Side-chain substitutions in a minibinder against a Nocardia WXG100 protein

A lone tryptophan marked the binding site on the target, a WXG100 family type VII secretion target from Nocardia. It lay on a long, mostly helical surface where leucines, methionines and phenylalanines were interspersed with histidines and charged residues.

Target sequence: MAHRYDLAAMERFVTDLDGHIRRLSGMHEAVGRSAADLRPHFVGDGGDGFSTAHADWQSDSGKRLDELRTLRTQVHTAHRNYAEAERLNREIFGFAG

The starting design, a 94-residue minibinder, laid its second and third helices along this surface.

Starting sequence: MEEALKKVEKYLELFRESVEKLVEAIAAGNAKAFEKYHRKAGKYLNKALSVVKDYARENPDAADDIERLLDIVVEVGEEELKKFEEAVKKKLKE

All structures and outcomes here were computed, so statements about binding describe the predicted quality of the interface and rest on no experiment. At each step a script made substitutions in the template, meaning the best design so far. Target residues are identified as such, and all others belong to the binder.

Step 1. H38K/E67S changed a helix 2 histidine that rested against target A53, H54 and W57, and a helix 3 glutamate beside target F13 and D16. Predicted binding was essentially unchanged, and the template was kept. K38 hydrogen-bonded to target H54 and made a backbone hydrogen bond with target W57, while S67 replaced a like-charge pairing with a hydrogen bond to target D16. These plausible interactions brought no net gain.

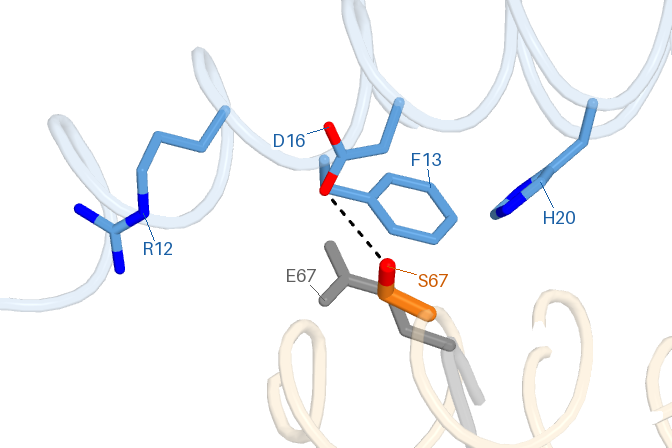
E67S beside target F13, D16 and H20, with the old side chain in gray, the new one in orange and target residues in blue. These views use one predicted model apiece and draw its polar contacts as dashes; the text counts only contacts that most of the models share.

Step 2. A31G removed a helix 2 methyl group that touched target F42 and G46. The variant ranked about level with the template and was set aside. Glycine only grazed those residues, suggesting that this small contact contributed little.

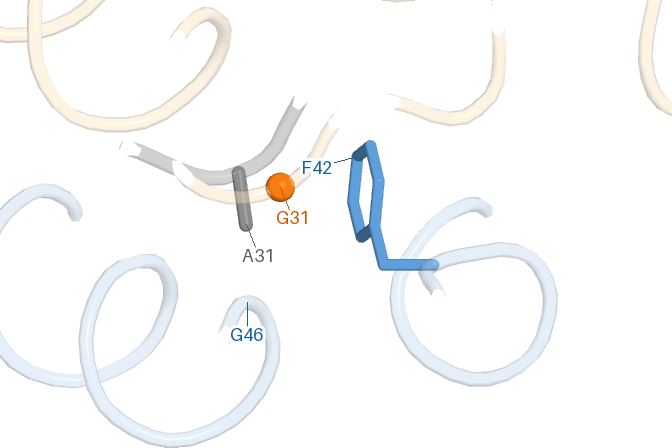
A31G next to target F42 and G46.

Step 3. A31H/D71Y enlarged the same alanine, along with a helix 3 aspartate that just reached target H20. The pair ranked lower and was dropped. The variant could not be placed on the target with confidence, so there were no reliable contacts to explain the result.

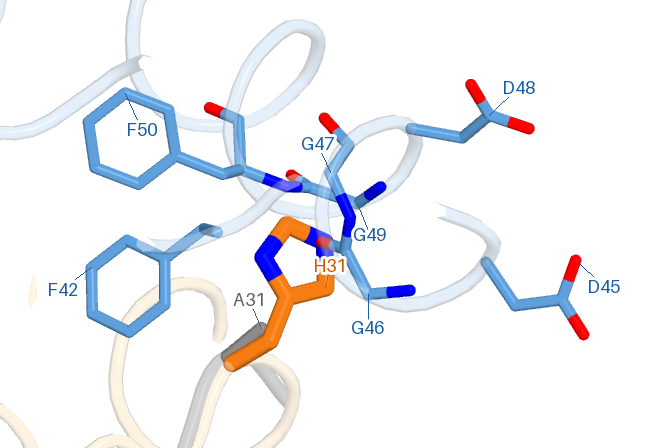
A31H, overlaid on the template's pose, near target F42, G46 and F50.

Step 4. K53L replaced a helix 2 lysine that lay against target E67. It was predicted to stabilize the complex greatly and entered the template. Leucine kept that contact and also reached target L68. The site probably rewarded nonpolar packing more than a positive charge, despite the neighboring glutamate.

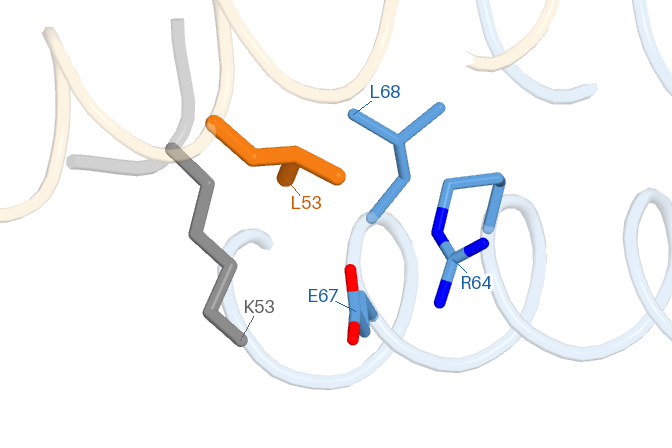
K53L with target R64, E67 and L68.

Step 5. F34V shrank a helix 2 side chain seated among target L38, F42 and F50. Predicted binding improved, and V34 was carried forward. Valine retained both phenylalanine contacts, while H38 gained target F50 and A41 gained target W57. Removing the ring may have let the helix settle more comfortably.

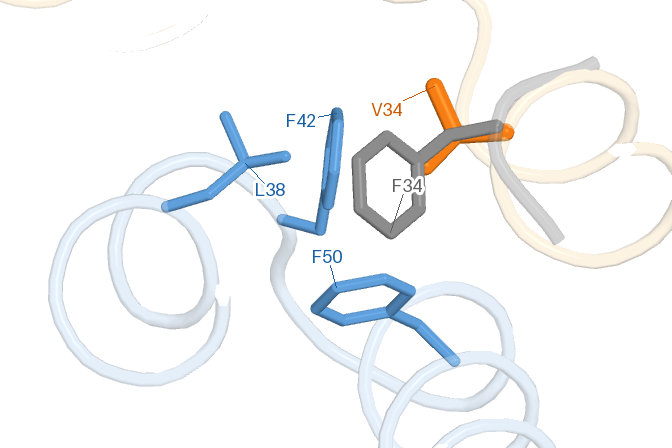
F34V among target L38, F42 and F50.

Step 6. G42M/L53K added bulk at a helix 2 glycine that skimmed target W57, and restored lysine where leucine touched target R64, E67 and L68. The predicted effect was strongly negative, so the template stood. M42 reached target V31 and W57, but H38 and A41 lost that tryptophan, and K53 held only target E67. Given step 4, losing the leucine probably explained much of the decline, although methionine may have added to it.

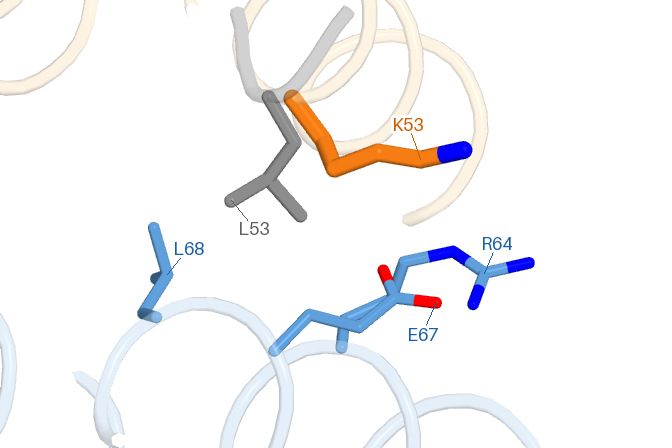
L53K with target R64, E67 and L68.

Step 7. E35L/N46K altered two helix 2 residues: a glutamate lying on target G49 and F50, and an asparagine that touched target D60 and R64 and hydrogen-bonded to target S61. The variant ranked far lower and was discarded. L35 kept only target G49. K46 formed a salt bridge with target D60 but sat near the positive target R64, so repulsion, lost packing or both may have outweighed the new ion pair.

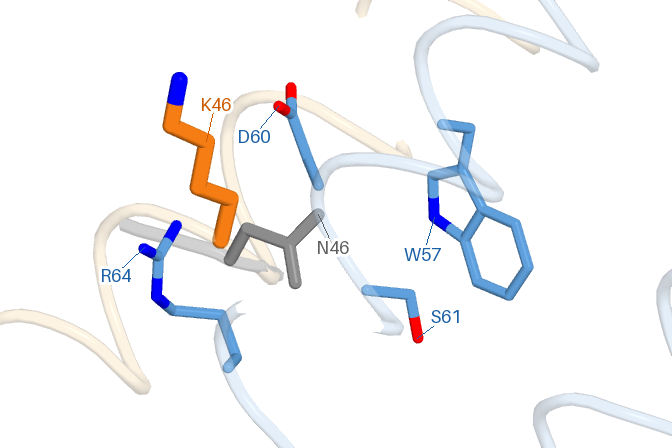
N46K near target D60, S61 and R64.

Step 8. E78L/E85H replaced two helix 3 glutamates. E78 lay on target M27 and formed a salt bridge with target R23, whereas E85 hardly reached target A30 and S34. Predicted binding was reduced, and neither substitution was kept. L78 preserved the packing without the salt bridge, and H85 hydrogen-bonded to target S34. The missing charge pair was a plausible cause, though the histidine could not be cleared.

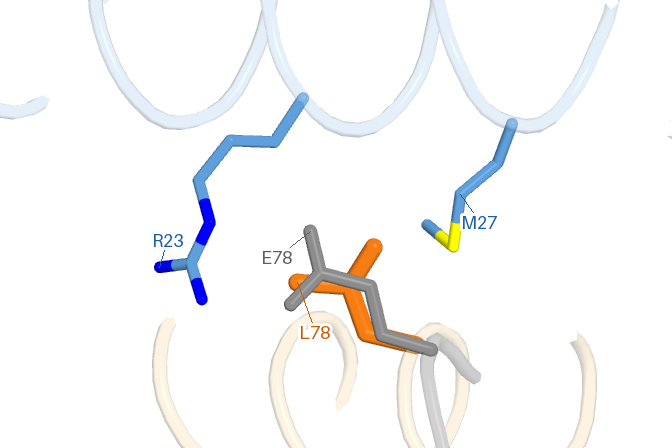
E78L beside target R23 and M27.

Step 9. R39K/E67S exchanged a helix 2 arginine that touched target A53 and paired with target D56, plus the glutamate by target F13 and D16, which in this template hydrogen-bonded to target H20. The predicted effect was neutral, leaving the template in place. K39 lost the salt bridge, and S67 again hydrogen-bonded to target D16. Either both changes were minor or they offset each other.

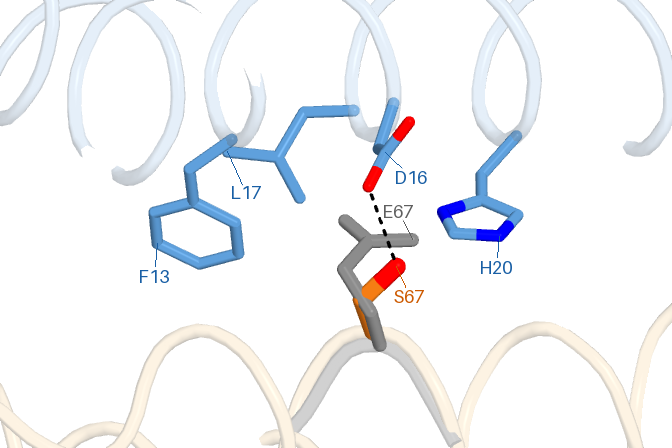
E67S with target F13, D16, L17 and H20.

Step 10. V34M/E67H lengthened the valine on target F42 and F50 and again replaced the glutamate near target D16. The ranking hardly moved, and the pair was not adopted. M34 touched both phenylalanines, while H67 lay against target D16 and H20. Position 34 seemed to accommodate a flexible aliphatic chain about as well as a short one.

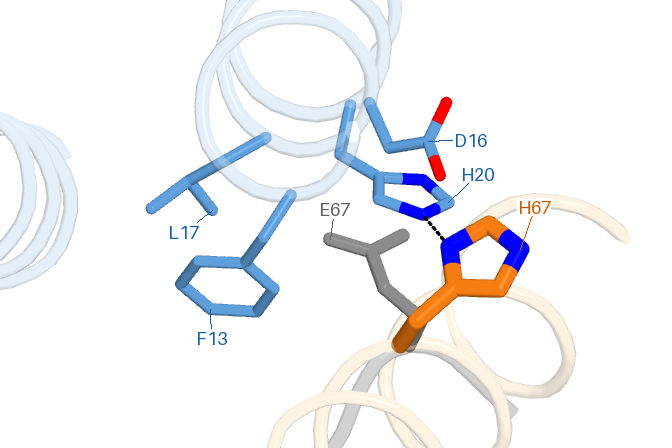
E67H facing target F13, D16 and H20.

Step 11. L81F/F84L swapped two helix 3 side chains, the leucine on target M27, A30 and V31 and the phenylalanine on target V31 and S34. The swap was predicted to destabilize the complex and was rejected. F81 lost target A30, and L84 made no persistent contact. With composition unchanged, the placement of bulk apparently mattered more than overall hydrophobicity.

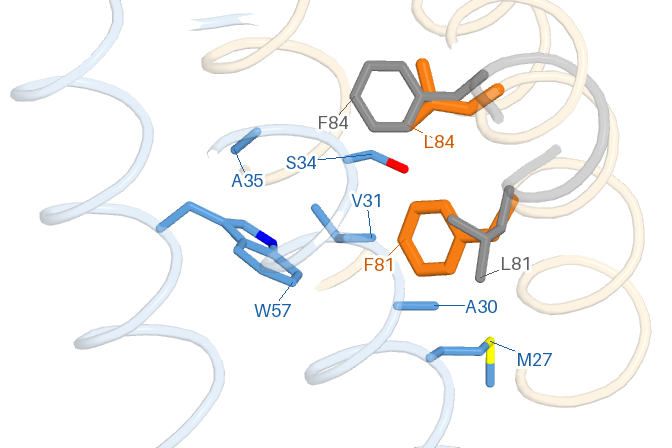
L81F/F84L along target M27, A30, V31 and S34.

Step 12. E35R/L70T reversed the charge next to target G49 and F50 and shortened a helix 3 leucine spanning target H20 and L68. Predicted binding was sharply reduced, and the template was retained. R35 lost target F50, as L35 had in step 7, and T70 no longer reached target L68. Either loss of hydrophobic contact could have been responsible.

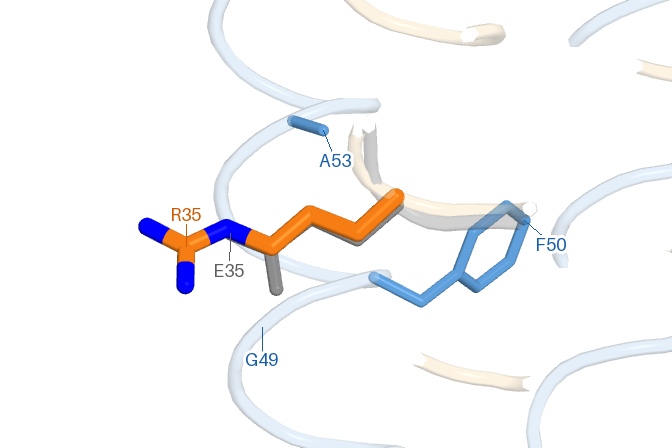
E35R near target G49, F50 and A53.

Step 13. L53V/E85H trimmed the leucine on target R64, E67 and L68 and replaced the glutamate at the fringe of target A30 and S34. This variant ranked lower and went no further. V53 lost target R64, while H85 again hydrogen-bonded to target S34. Valine may have been too short, but H85 was also present in step 8 and remained a suspect.

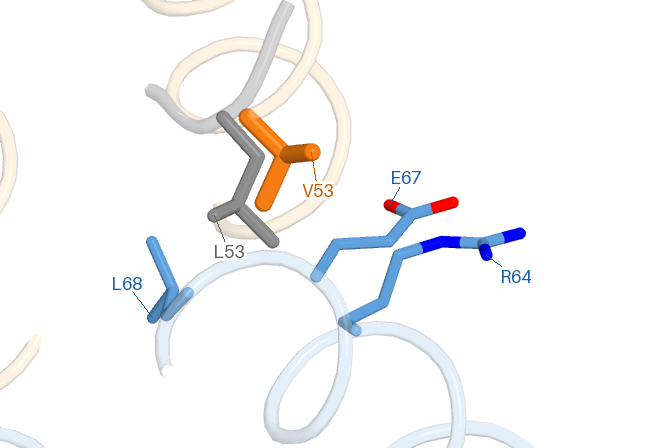
L53V with target R64, E67 and L68.

Step 14. A41M/D71N extended the helix 2 alanine on target W57 and neutralized the aspartate that brushed target H20 and R23. Predicted binding was about the same, so the template stayed. N71 settled against target H20, M41 found no lasting partner, and H38 lost target W57. Those tryptophan contacts were perhaps dispensable, or else N71 compensated.

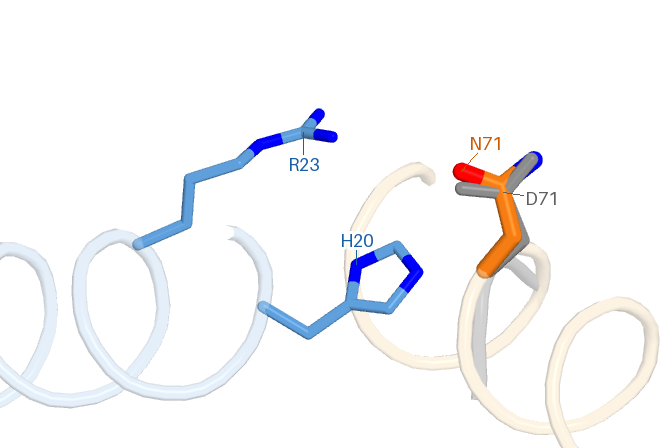
D71N beside target H20 and R23.

Step 15. A63Y/D71L changed a helix 3 alanine that touched only target F13, together with the same peripheral aspartate. The predicted effect was positive, and both joined the template. Y63 spread across target A9, M10, F13 and V75, and L71 leaned on target H20. Broader nonpolar coverage was the likely benefit, though neither substitution was tested alone.

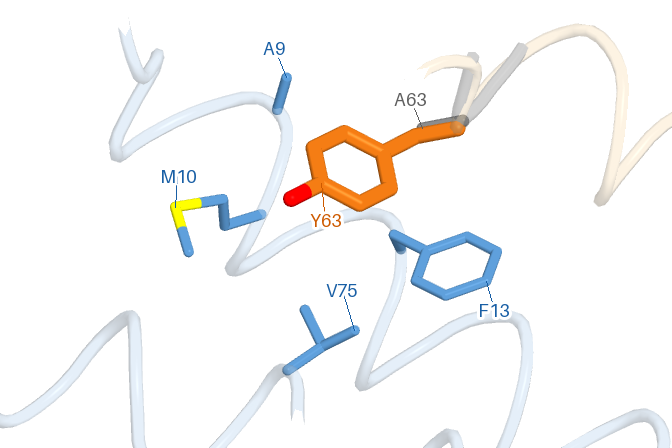
A63Y among target A9, M10, F13 and V75.

Step 16. Y63W/G77V enlarged the tyrosine on that patch and a helix 3 glycine that scarcely met target M27. The variant ranked alongside the template without replacing it. W63 kept target A9, M10 and F13 but lost target V75, and V77 made contact with target M27. Gains and losses, including several along helix 2, may have balanced.

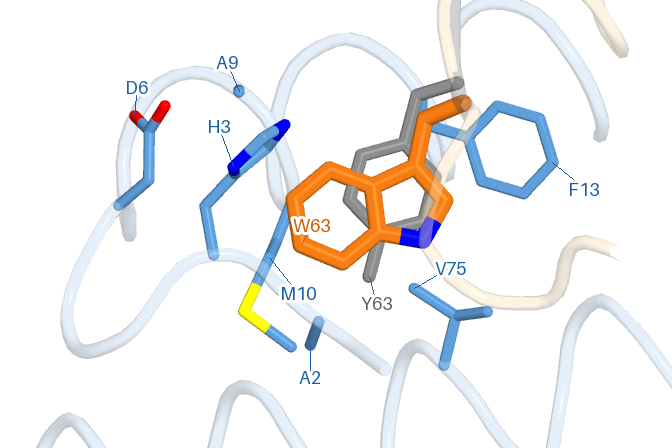
Y63W near target A9, M10, F13 and V75.

Step 17. S50I/L81I replaced a helix 2 serine just within reach of target R64 and the leucine on target M27 and V31. The pair was predicted to stabilize the complex and became the template. I50 lay against target R64, while I81 kept the leucine's partners. N46 also gained a hydrogen bond to target R64, and E85 met target A30. Packing against the arginine may have steadied it, but a better fit at position 81 was also possible.

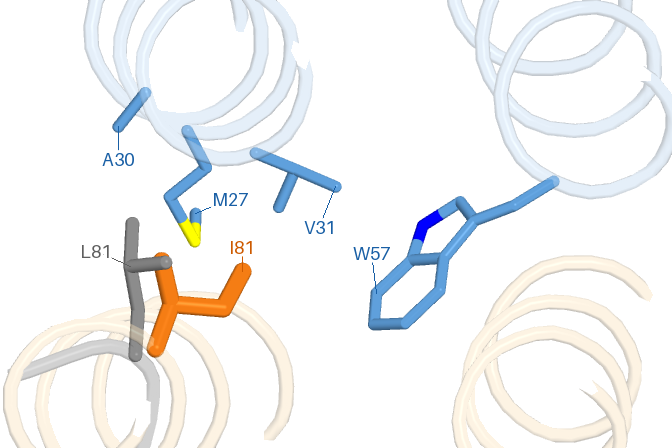
L81I with target M27, A30, V31 and W57.

Step 18. Y63H/L92A reduced the ring on target A9, M10, F13 and V75 and shortened a leucine near the end of helix 3 that touched target D37 and H41. Predicted binding was effectively unchanged, and neither was taken up. H63 kept target M10 and F13, while A92 only skirted target H41. A smaller ring and a looser helix end both appeared tolerable.

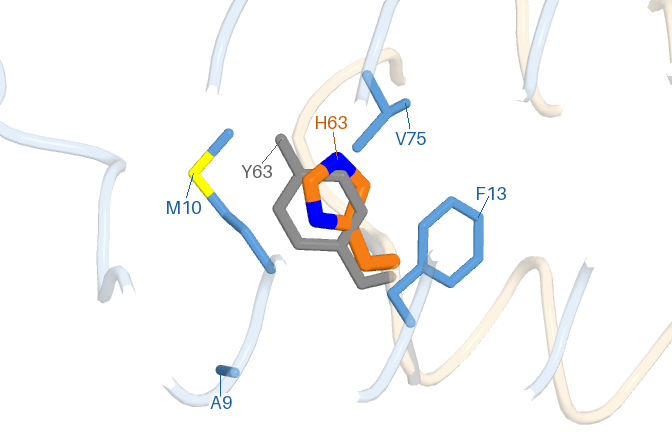
Y63H beside target A9, M10, F13 and V75.

Step 19. A41M/V74F enlarged the alanine on target W57 and a helix 3 valine nestled among target H20, R23, L24 and M27. The design ranked lower and was not kept. F74 added target L68, but M41 and H38 lost target W57, and N46 lost its hydrogen bond to target R64. Since A41M had been tolerated in step 14, crowding by phenylalanine seemed the likelier cause, although it was not isolated.

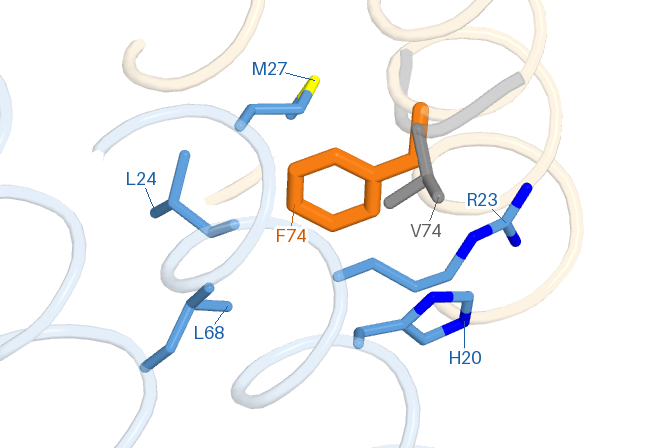
V74F among target H20, R23, L24, M27 and L68.

The best design overall came from step 17. It carried F34V/S50I/K53L/A63Y/D71L/L81I, ranked far higher than the start and had a confidently predicted interface.

Final sequence: MEEALKKVEKYLELFRESVEKLVEAIAAGNAKAVEKYHRKAGKYLNKALIVVLDYARENPDAYDDIERLLLIVVEVGEEEIKKFEEAVKKKLKE

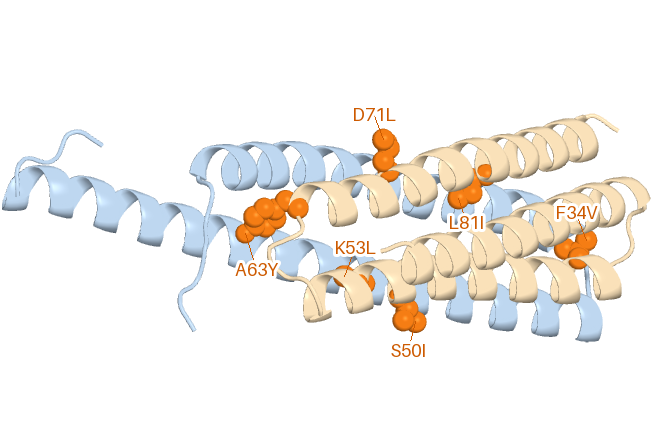
The whole final complex, with the target in pale blue, the binder in pale orange and side chains that differ from the start as orange spheres.

For this target, the predictions favored two helices bearing nonpolar side chains of well-matched size. The clearest evidence lay on helix 2: leucine at 53, reaching target L68, and valine in preference to phenylalanine at 34, against target F42 and F50. Paired substitutions supported a ring at 63 over target M10 and F13 together with leucine at 71 on target H20, and isoleucines at 50 and 81, against target R64 and target M27 and V31 respectively.

The predictions also favored retaining L70, V74 and F84 along helix 3, as well as E35 by target F50, N46 by target R64 and the salt bridge from E78 to target R23, although each was changed only as part of a pair. Position 67 accepted several polar side chains. The clearest thing to avoid was lysine at 53. With less certainty, the predictions disfavored large rings at 74 or 81, rings at 31 and 71 together, histidine at 85, and a positive charge at 46 beside target R64.